Engineer: The target is an acylphosphatase from unclassified Rickettsiales, possibly a single domain of it: MIRKRRNLKCTIFGKVQGVGFRAWVRKNAIKKNIYGWVMNNENGTVELEANGNDYELEGFLDDLKKGSFFSTVKKVEYKYIKFRKLDNFKIVTN

The starting binder is a nanobody: QVQLVESGGGLVQPGGSLRLSCAASGFTFSKYAGYWVRQAPGKGPEWLSHMSDDGSETKYTDSVKGRFTISRDNAKNTLYLQMNSLKPDDTAVYYCVADGPGPNGLIYWGQGTQVTVSS

Here is the predicted structure of the unmutated complex.
Amino acid sequence: MIRKRRNLKCTIFGKVQGVGFRAWVRKNAIKKNIYGWVMNNENGTVELEANGNDYELEGFLDDLKKGSFFSTVKKVEYKYIKFRKLDNFKIVTN
Amino acid sequence: QVQLVESGGGLVQPGGSLRLSCAASGFTFSKYAGYWVRQAPGKGPEWLSHMSDDGSETKYTDSVKGRFTISRDNAKNTLYLQMNSLKPDDTAVYYCVADGPGPNGLIYWGQGTQVTVSS
Repeated sequence: MIRKRRNLKCTIFGKVQGVGFRAWVRKNAIKKNIYGWVMNNENGTVELEANGNDYELEGFLDDLKKGSFFSTVKKVEYKYIKFRKLDNFKIVTN
Repeated sequence: QVQLVESGGGLVQPGGSLRLSCAASGFTFSKYAGYWVRQAPGKGPEWLSHMSDDGSETKYTDSVKGRFTISRDNAKNTLYLQMNSLKPDDTAVYYCVADGPGPNGLIYWGQGTQVTVSS
């Protein structure tokens, strides 16, 4: 059975910058075979794009909503977007 | 050149104590939250403790709460981990980590220091 891959764009609100959250996100993404990137936004949110199959992405979304031990996730806004190939999951900085 | 350099690891008997130090250089450590992370052989990294940039907030995982104490001296750009009542399960490489806020915030890791708890 071939699982089709989809792209997910998320914005994560809460105490999510300067708390190890981006590193935690990358580790979870790699474990679930998710490709993409994560970055800190100017407004204090964390933004990411993730590519995976439906099962992988659902698990990843659940992880994001719980957050890492040292973070506080108040809200995860997400939408599925047009498929595009993404590289191995990386942390992006300016 | 940015560095985080851990020291103070070693071999200790169960019930013993160690104090780890993490010296930061090449960036303004006083603007970064500090973390201690350990990794035992064959296991994933475990984030143990957090201290805010000004030292006003601390957190610990349940496995170390009451035994380990994180502290910092921003005048010396140094983060510490006092480890008491050590157990064989505490055997790991211990890393100092700094994670910065904002789109320019970087994540810095030290090279790690080995802690071995064995009779």

How does it sit?

Analyst: The prediction finds no reliable placement for it. All structures and outcomes here are computed estimates, not measurements. Numbering runs sequentially along each chain, without an antibody scheme.

Engineer: Take the binder's Asn104 to Asp, in CDR3. Better, worse or a tie?

Analyst: A predicted tie, so the starting design remains the incumbent. The swap adds a negative charge, but neither version settles into a dependable pose.

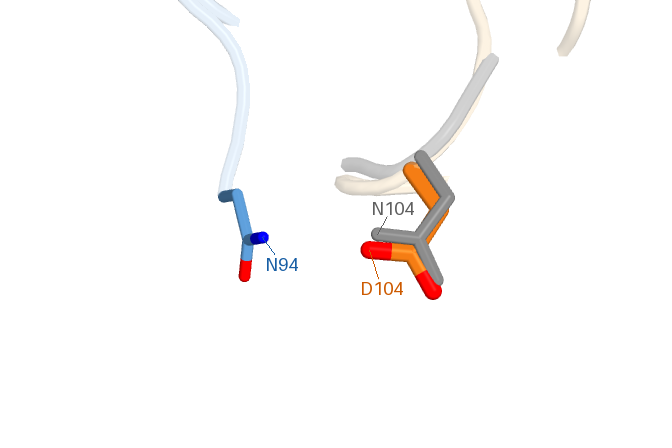
Asn104 to Asp near target Asn94, with the old side chain gray, the new orange and target residues blue. Throughout, dashed lines are the polar contacts of just the one model drawn; the text goes by what most predictions agree on, which may be fewer bonds.

Engineer: Does Pro103 to Tyr, also in CDR3, help or harm?

Analyst: It harms predicted binding and is dropped. The pose stays uncertain, so contacts cannot explain why.

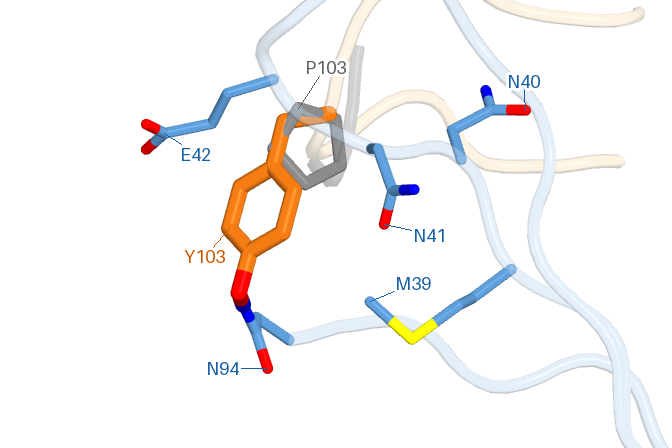
Pro103 to Tyr, with target Met39 through Glu42 and Asn94.

Engineer: Does Leu106 to Lys, in CDR3, improve affinity?

Analyst: Yes, predicted affinity rises sharply, and this variant becomes the incumbent. A credible pose emerges, with Lys106 lying against target Thr93 and hydrogen bonding to it and to the backbone of target Asn94. Lysine's polar tip, which leucine lacks, probably anchors the loop at the target's C-terminal end.

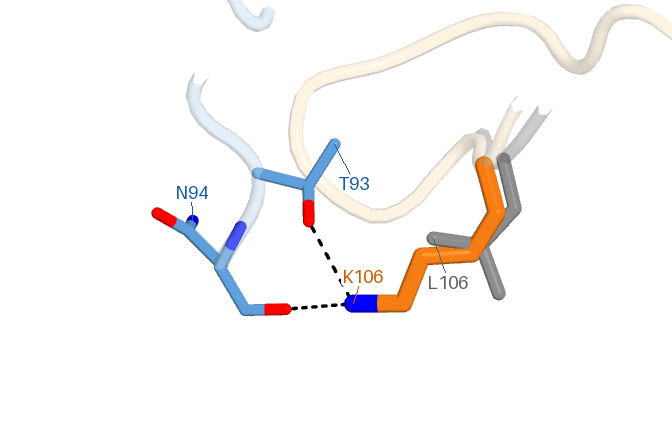
Leu106 to Lys, with target Thr93 and Asn94.

Engineer: How would you tag Tyr35 to Phe, in CDR1?

Analyst: Far better in the prediction, and it is carried forward. Tyr35 hydrogen bonds to the backbone of target Gly18, Val19 and Gly20, and touches target Val19 and Phe70. Phe35 gives up those bonds, keeps both contacts and rests against target Gly20, which binder Trp47 leaves. Binder Ala33 now meets target Gly18, while binder His50 bonds to that glycine's backbone and touches target Val19. Removing the hydroxyl may let this whole face seat more snugly.

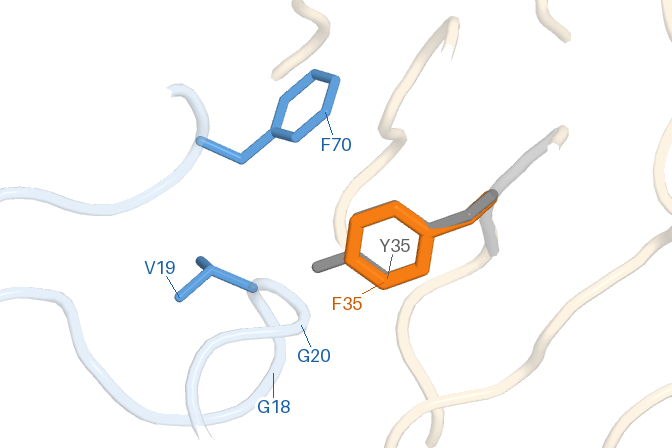
Tyr35 to Phe, with target Gly18, Val19, Gly20 and Phe70.

Engineer: What does Pro101 to Tyr, in CDR3, do for binding?

Analyst: It is predicted to help, giving a new incumbent. Proline only grazes target Gln17 and Asn40, whereas tyrosine lies against target Gln17 and Gly18. Binder Thr61 also reaches target Phe70. A flat ring plausibly suits the backbone that glycine leaves exposed.

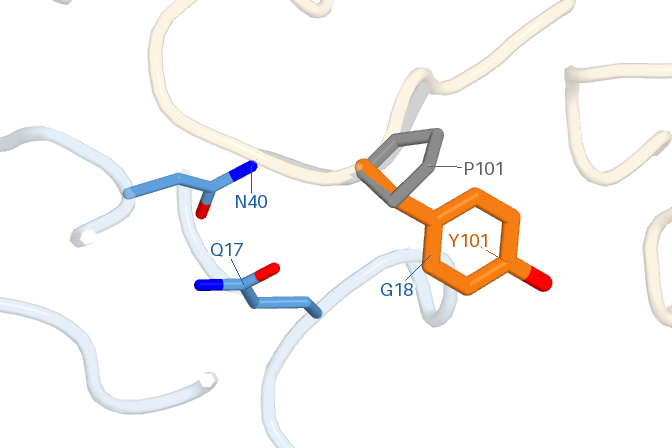
Pro101 to Tyr, with target Gln17, Gly18 and Asn40.

Engineer: Is affinity higher with Asn104 to Thr?

Analyst: No, predicted affinity is steady, so Asn104 stays. Threonine sits against target Asn94, which asparagine merely brushes, but binder Thr61 loses target Phe70. Neither change appears decisive.

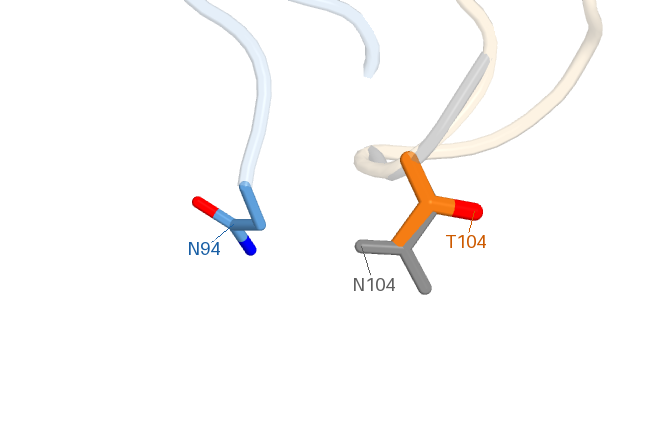
Asn104 to Thr, with target Asn94.

Engineer: Better, worse or level for Tyr101 to Val?

Analyst: Much worse, by prediction, and it is discarded. Tyrosine's contacts with target Gln17 and Gly18 vanish, and valine holds no lasting contact. Its short, branched side chain probably cannot cover the same surface.

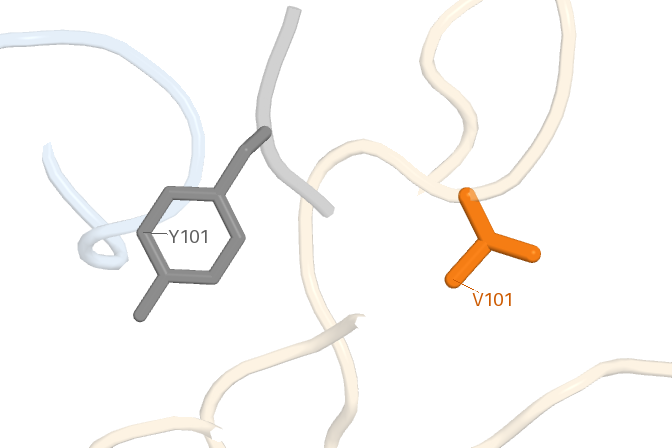
Tyr101 to Val, with the old binder laid onto the new pose and no target residue near enough to draw.

Engineer: Does Tyr101 to Asp help or harm?

Analyst: It harms modelled binding, though less than valine, and Tyr101 stays. Aspartate trades the ring's packing for a hydrogen bond to the backbone of target Gly18, and binder Thr61 loses target Phe70. That bond seems only partial compensation.

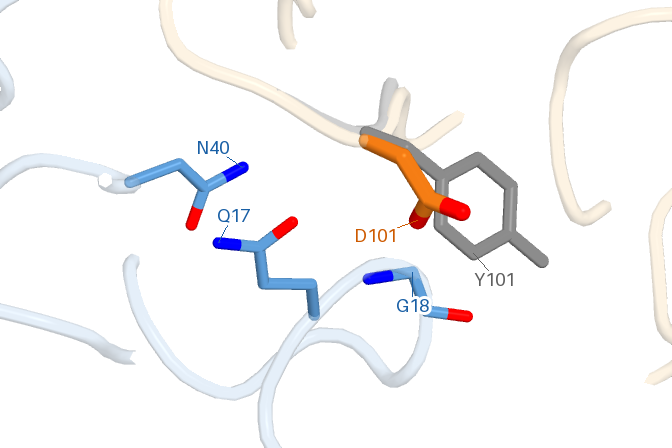
Tyr101 to Asp, with target Gln17, Gly18 and Asn40.

Engineer: Would Ile107 to Ser, in CDR3, raise affinity?

Analyst: No, expected affinity drops, and the incumbent stands. Isoleucine leans on target Arg22, while serine only skims target Arg22, Ala23 and Ile91. Binder Trp47 and Asp99 gain contacts around target Gly18 and Gly20, but binder Lys59 and Thr61 lose theirs at target Phe69 and Phe70. Losing nonpolar bulk may let the binder shift.

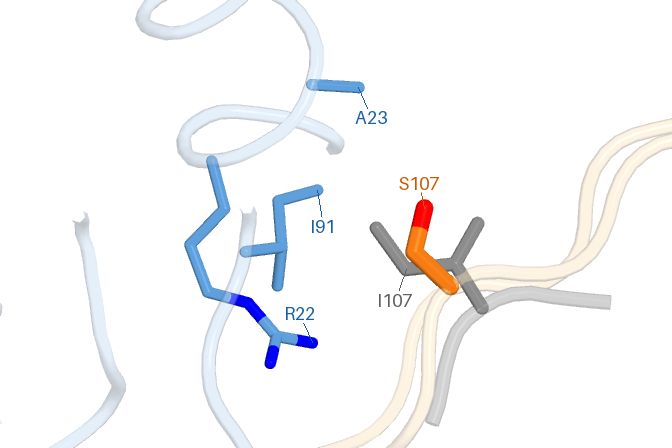
Ile107 to Ser, with target Arg22, Ala23 and Ile91.

Engineer: Which tag goes on Phe35 to Pro?

Analyst: Worse, as predicted, so Phe35 stays. Proline keeps none of the ring's contacts with target Val19, Gly20 and Phe70. Binder Trp47 moves onto target Gly20, while binder Lys59 leaves target Phe69 and approaches the like-charged target Lys15. The ring presumably fills space that proline cannot.

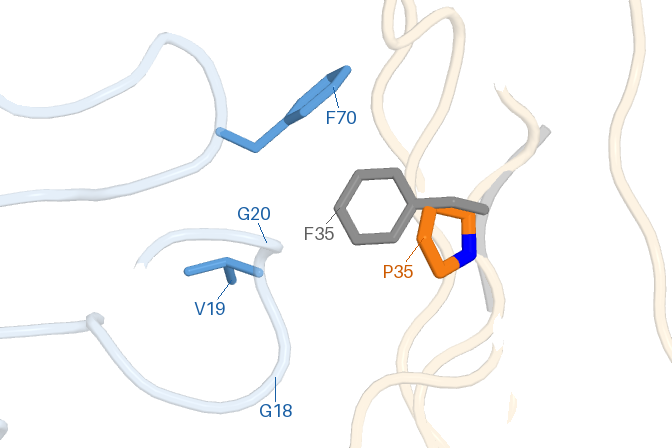
Phe35 to Pro, with target Gly18, Val19, Gly20 and Phe70.

Engineer: Is Gly100 to Trp, in CDR3, a help or a harm?

Analyst: A large predicted harm, and Gly100 is kept. Glycine's backbone hydrogen bonds to target Arg22 and Asn40, but tryptophan retains only the Asn40 bond. Binder Gly102 also loses its bond to target Gln17, and binder His50 slips off target Val19. The bulk likely distorts a closely fitted loop.

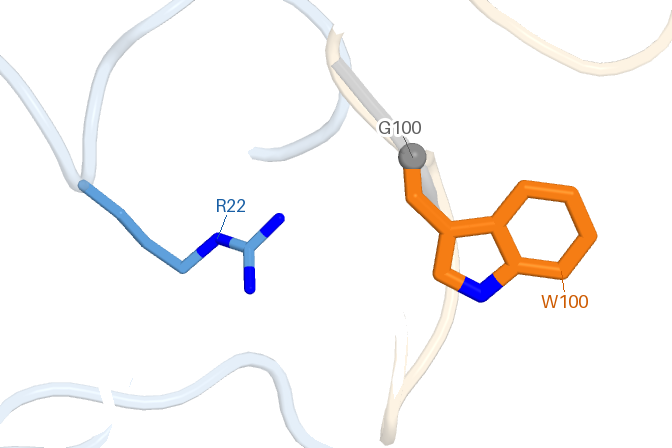
Gly100 to Trp, with target Arg22.

Engineer: Does affinity improve with Asp99 to Asn, in CDR3?

Analyst: No, computed affinity falls steeply, and the swap is rejected. Asp99 touches target Gly18, hydrogen bonds to the backbone of target Val19 and Gly20, and forms a salt bridge with target Arg22. With asparagine, the binder has no trustworthy pose. The two are similar in size, so the negative charge is probably what this site needs.

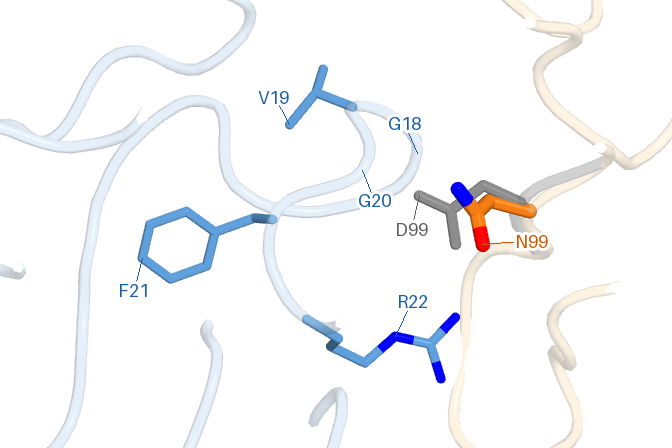
Asp99 to Asn, with the variant laid onto the earlier pose beside target Gly18 through Arg22.

Engineer: And your tag for Ile107 to Leu?

Analyst: A tie in the prediction, so Ile107 remains. Leucine gives up the contact with target Arg22 and only brushes target Ala23 and Ile91. Given serine's result, nonpolar bulk may matter more here than that particular contact.

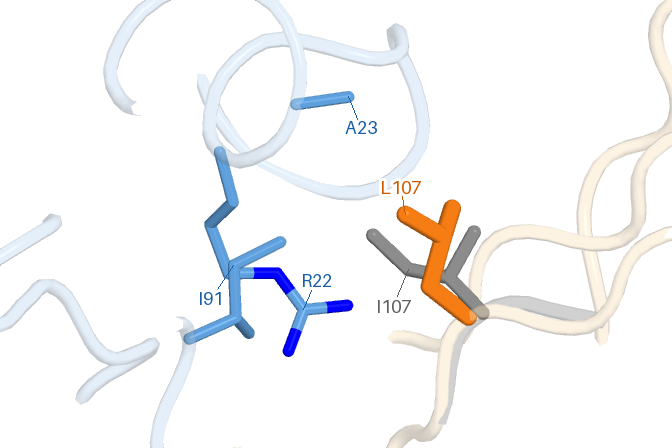
Ile107 to Leu, with target Arg22, Ala23 and Ile91.

Engineer: Does Ala33 to Leu, in CDR1, help or harm?

Analyst: It badly harms predicted binding, and Ala33 stays. Alanine fits against target Gly18, while leucine meets target Val19 instead. Binder His50 loses its hold on both, and binder Phe35 loses target Gly20. Despite new contacts from binder Trp47 and Asp99, the larger side chain seems to push its neighbors out of place.

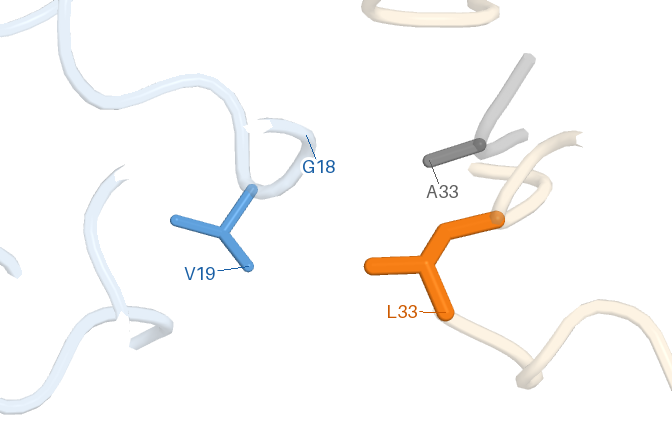
Ala33 to Leu, with target Gly18 and Val19.

Engineer: Any gain in affinity from Gly102 to Ser, in CDR3?

Analyst: No, modelled affinity holds level, and the incumbent is unchanged. Both residues hydrogen bond through their backbone to target Gln17 and Asn40, so a small side chain appears tolerated without adding anything.

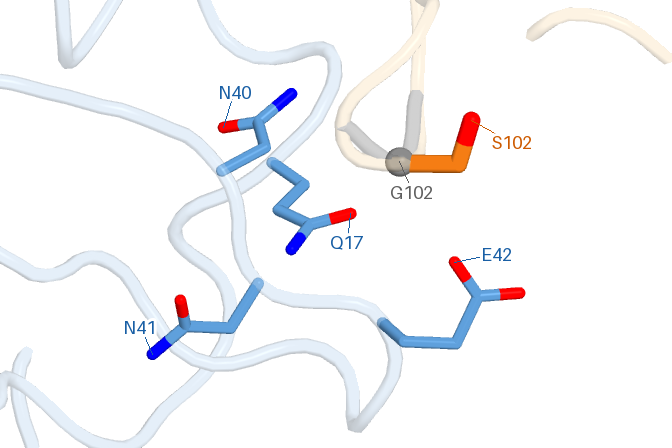
Gly102 to Ser, with target Gln17, Asn40, Asn41 and Glu42.

Engineer: Better, worse or a tie for Pro103 to Gln?

Analyst: A predicted tie, so Pro103 stays. Both touch target Asn41 and Glu42 and share a backbone hydrogen bond with target Asn94. Glutamine adds contact with target Met39 and bonds to target Glu42 and Asn94. The contacts do not explain why this brings no gain.

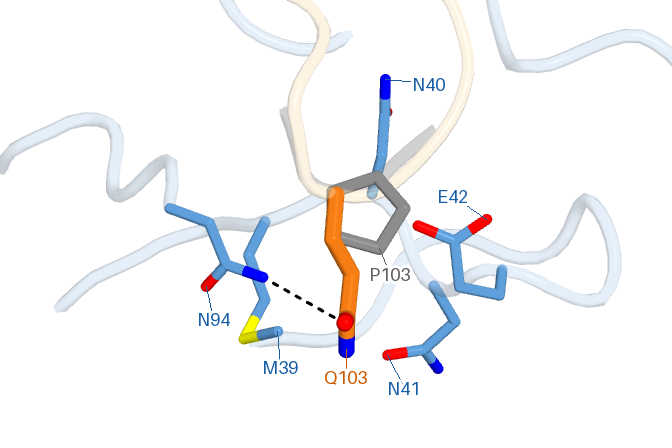
Pro103 to Gln, with target Met39 through Glu42 and Asn94.

Engineer: Which design is best overall?

Analyst: The one combining Leu106 to Lys, Tyr35 to Phe and Pro101 to Tyr: QVQLVESGGGLVQPGGSLRLSCAASGFTFSKYAGFWVRQAPGKGPEWLSHMSDDGSETKYTDSVKGRFTISRDNAKNTLYLQMNSLKPDDTAVYYCVADGYGPNGKIYWGQGTQVTVSS

It is predicted to bind far better than the start, with a confidently modelled interface.

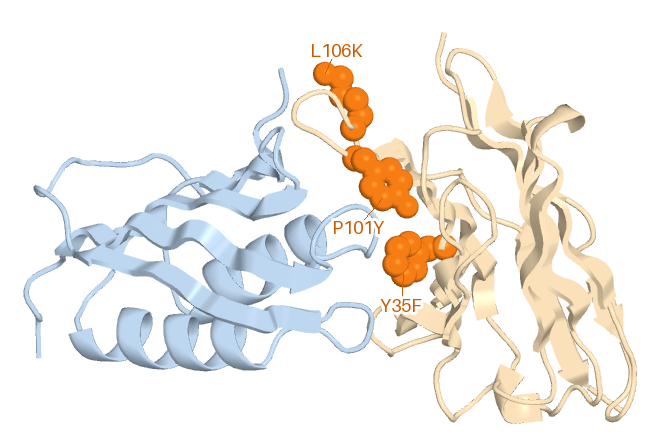
The final complex, with the target pale blue, the binder pale orange and side chains changed from the start as orange spheres.

Engineer: So what does this target want from a binder?

Analyst: The predictions favor a close fit around the target's Gln17 to Gly20 loop and nearby Arg22. On the binder, that means a negative charge at 99, phenylalanine at 35, an aromatic ring at 101, and small residues at 33 and 100. They also favor lysine at 106, reaching target Thr93 and Asn94, and nonpolar bulk at 107. Binder Trp47, His50, Lys59 and Thr61 surround target Phe70, and binder Glu57 pairs with target Lys15, though none of these is varied.

Binder positions 102 to 104 tolerate some modest swaps without predicted gain. The predictions argue against neutralizing Asp99, crowding 33 or 100, shrinking 35, 101 or 107, and assuming that more hydrogen bonds mean tighter binding.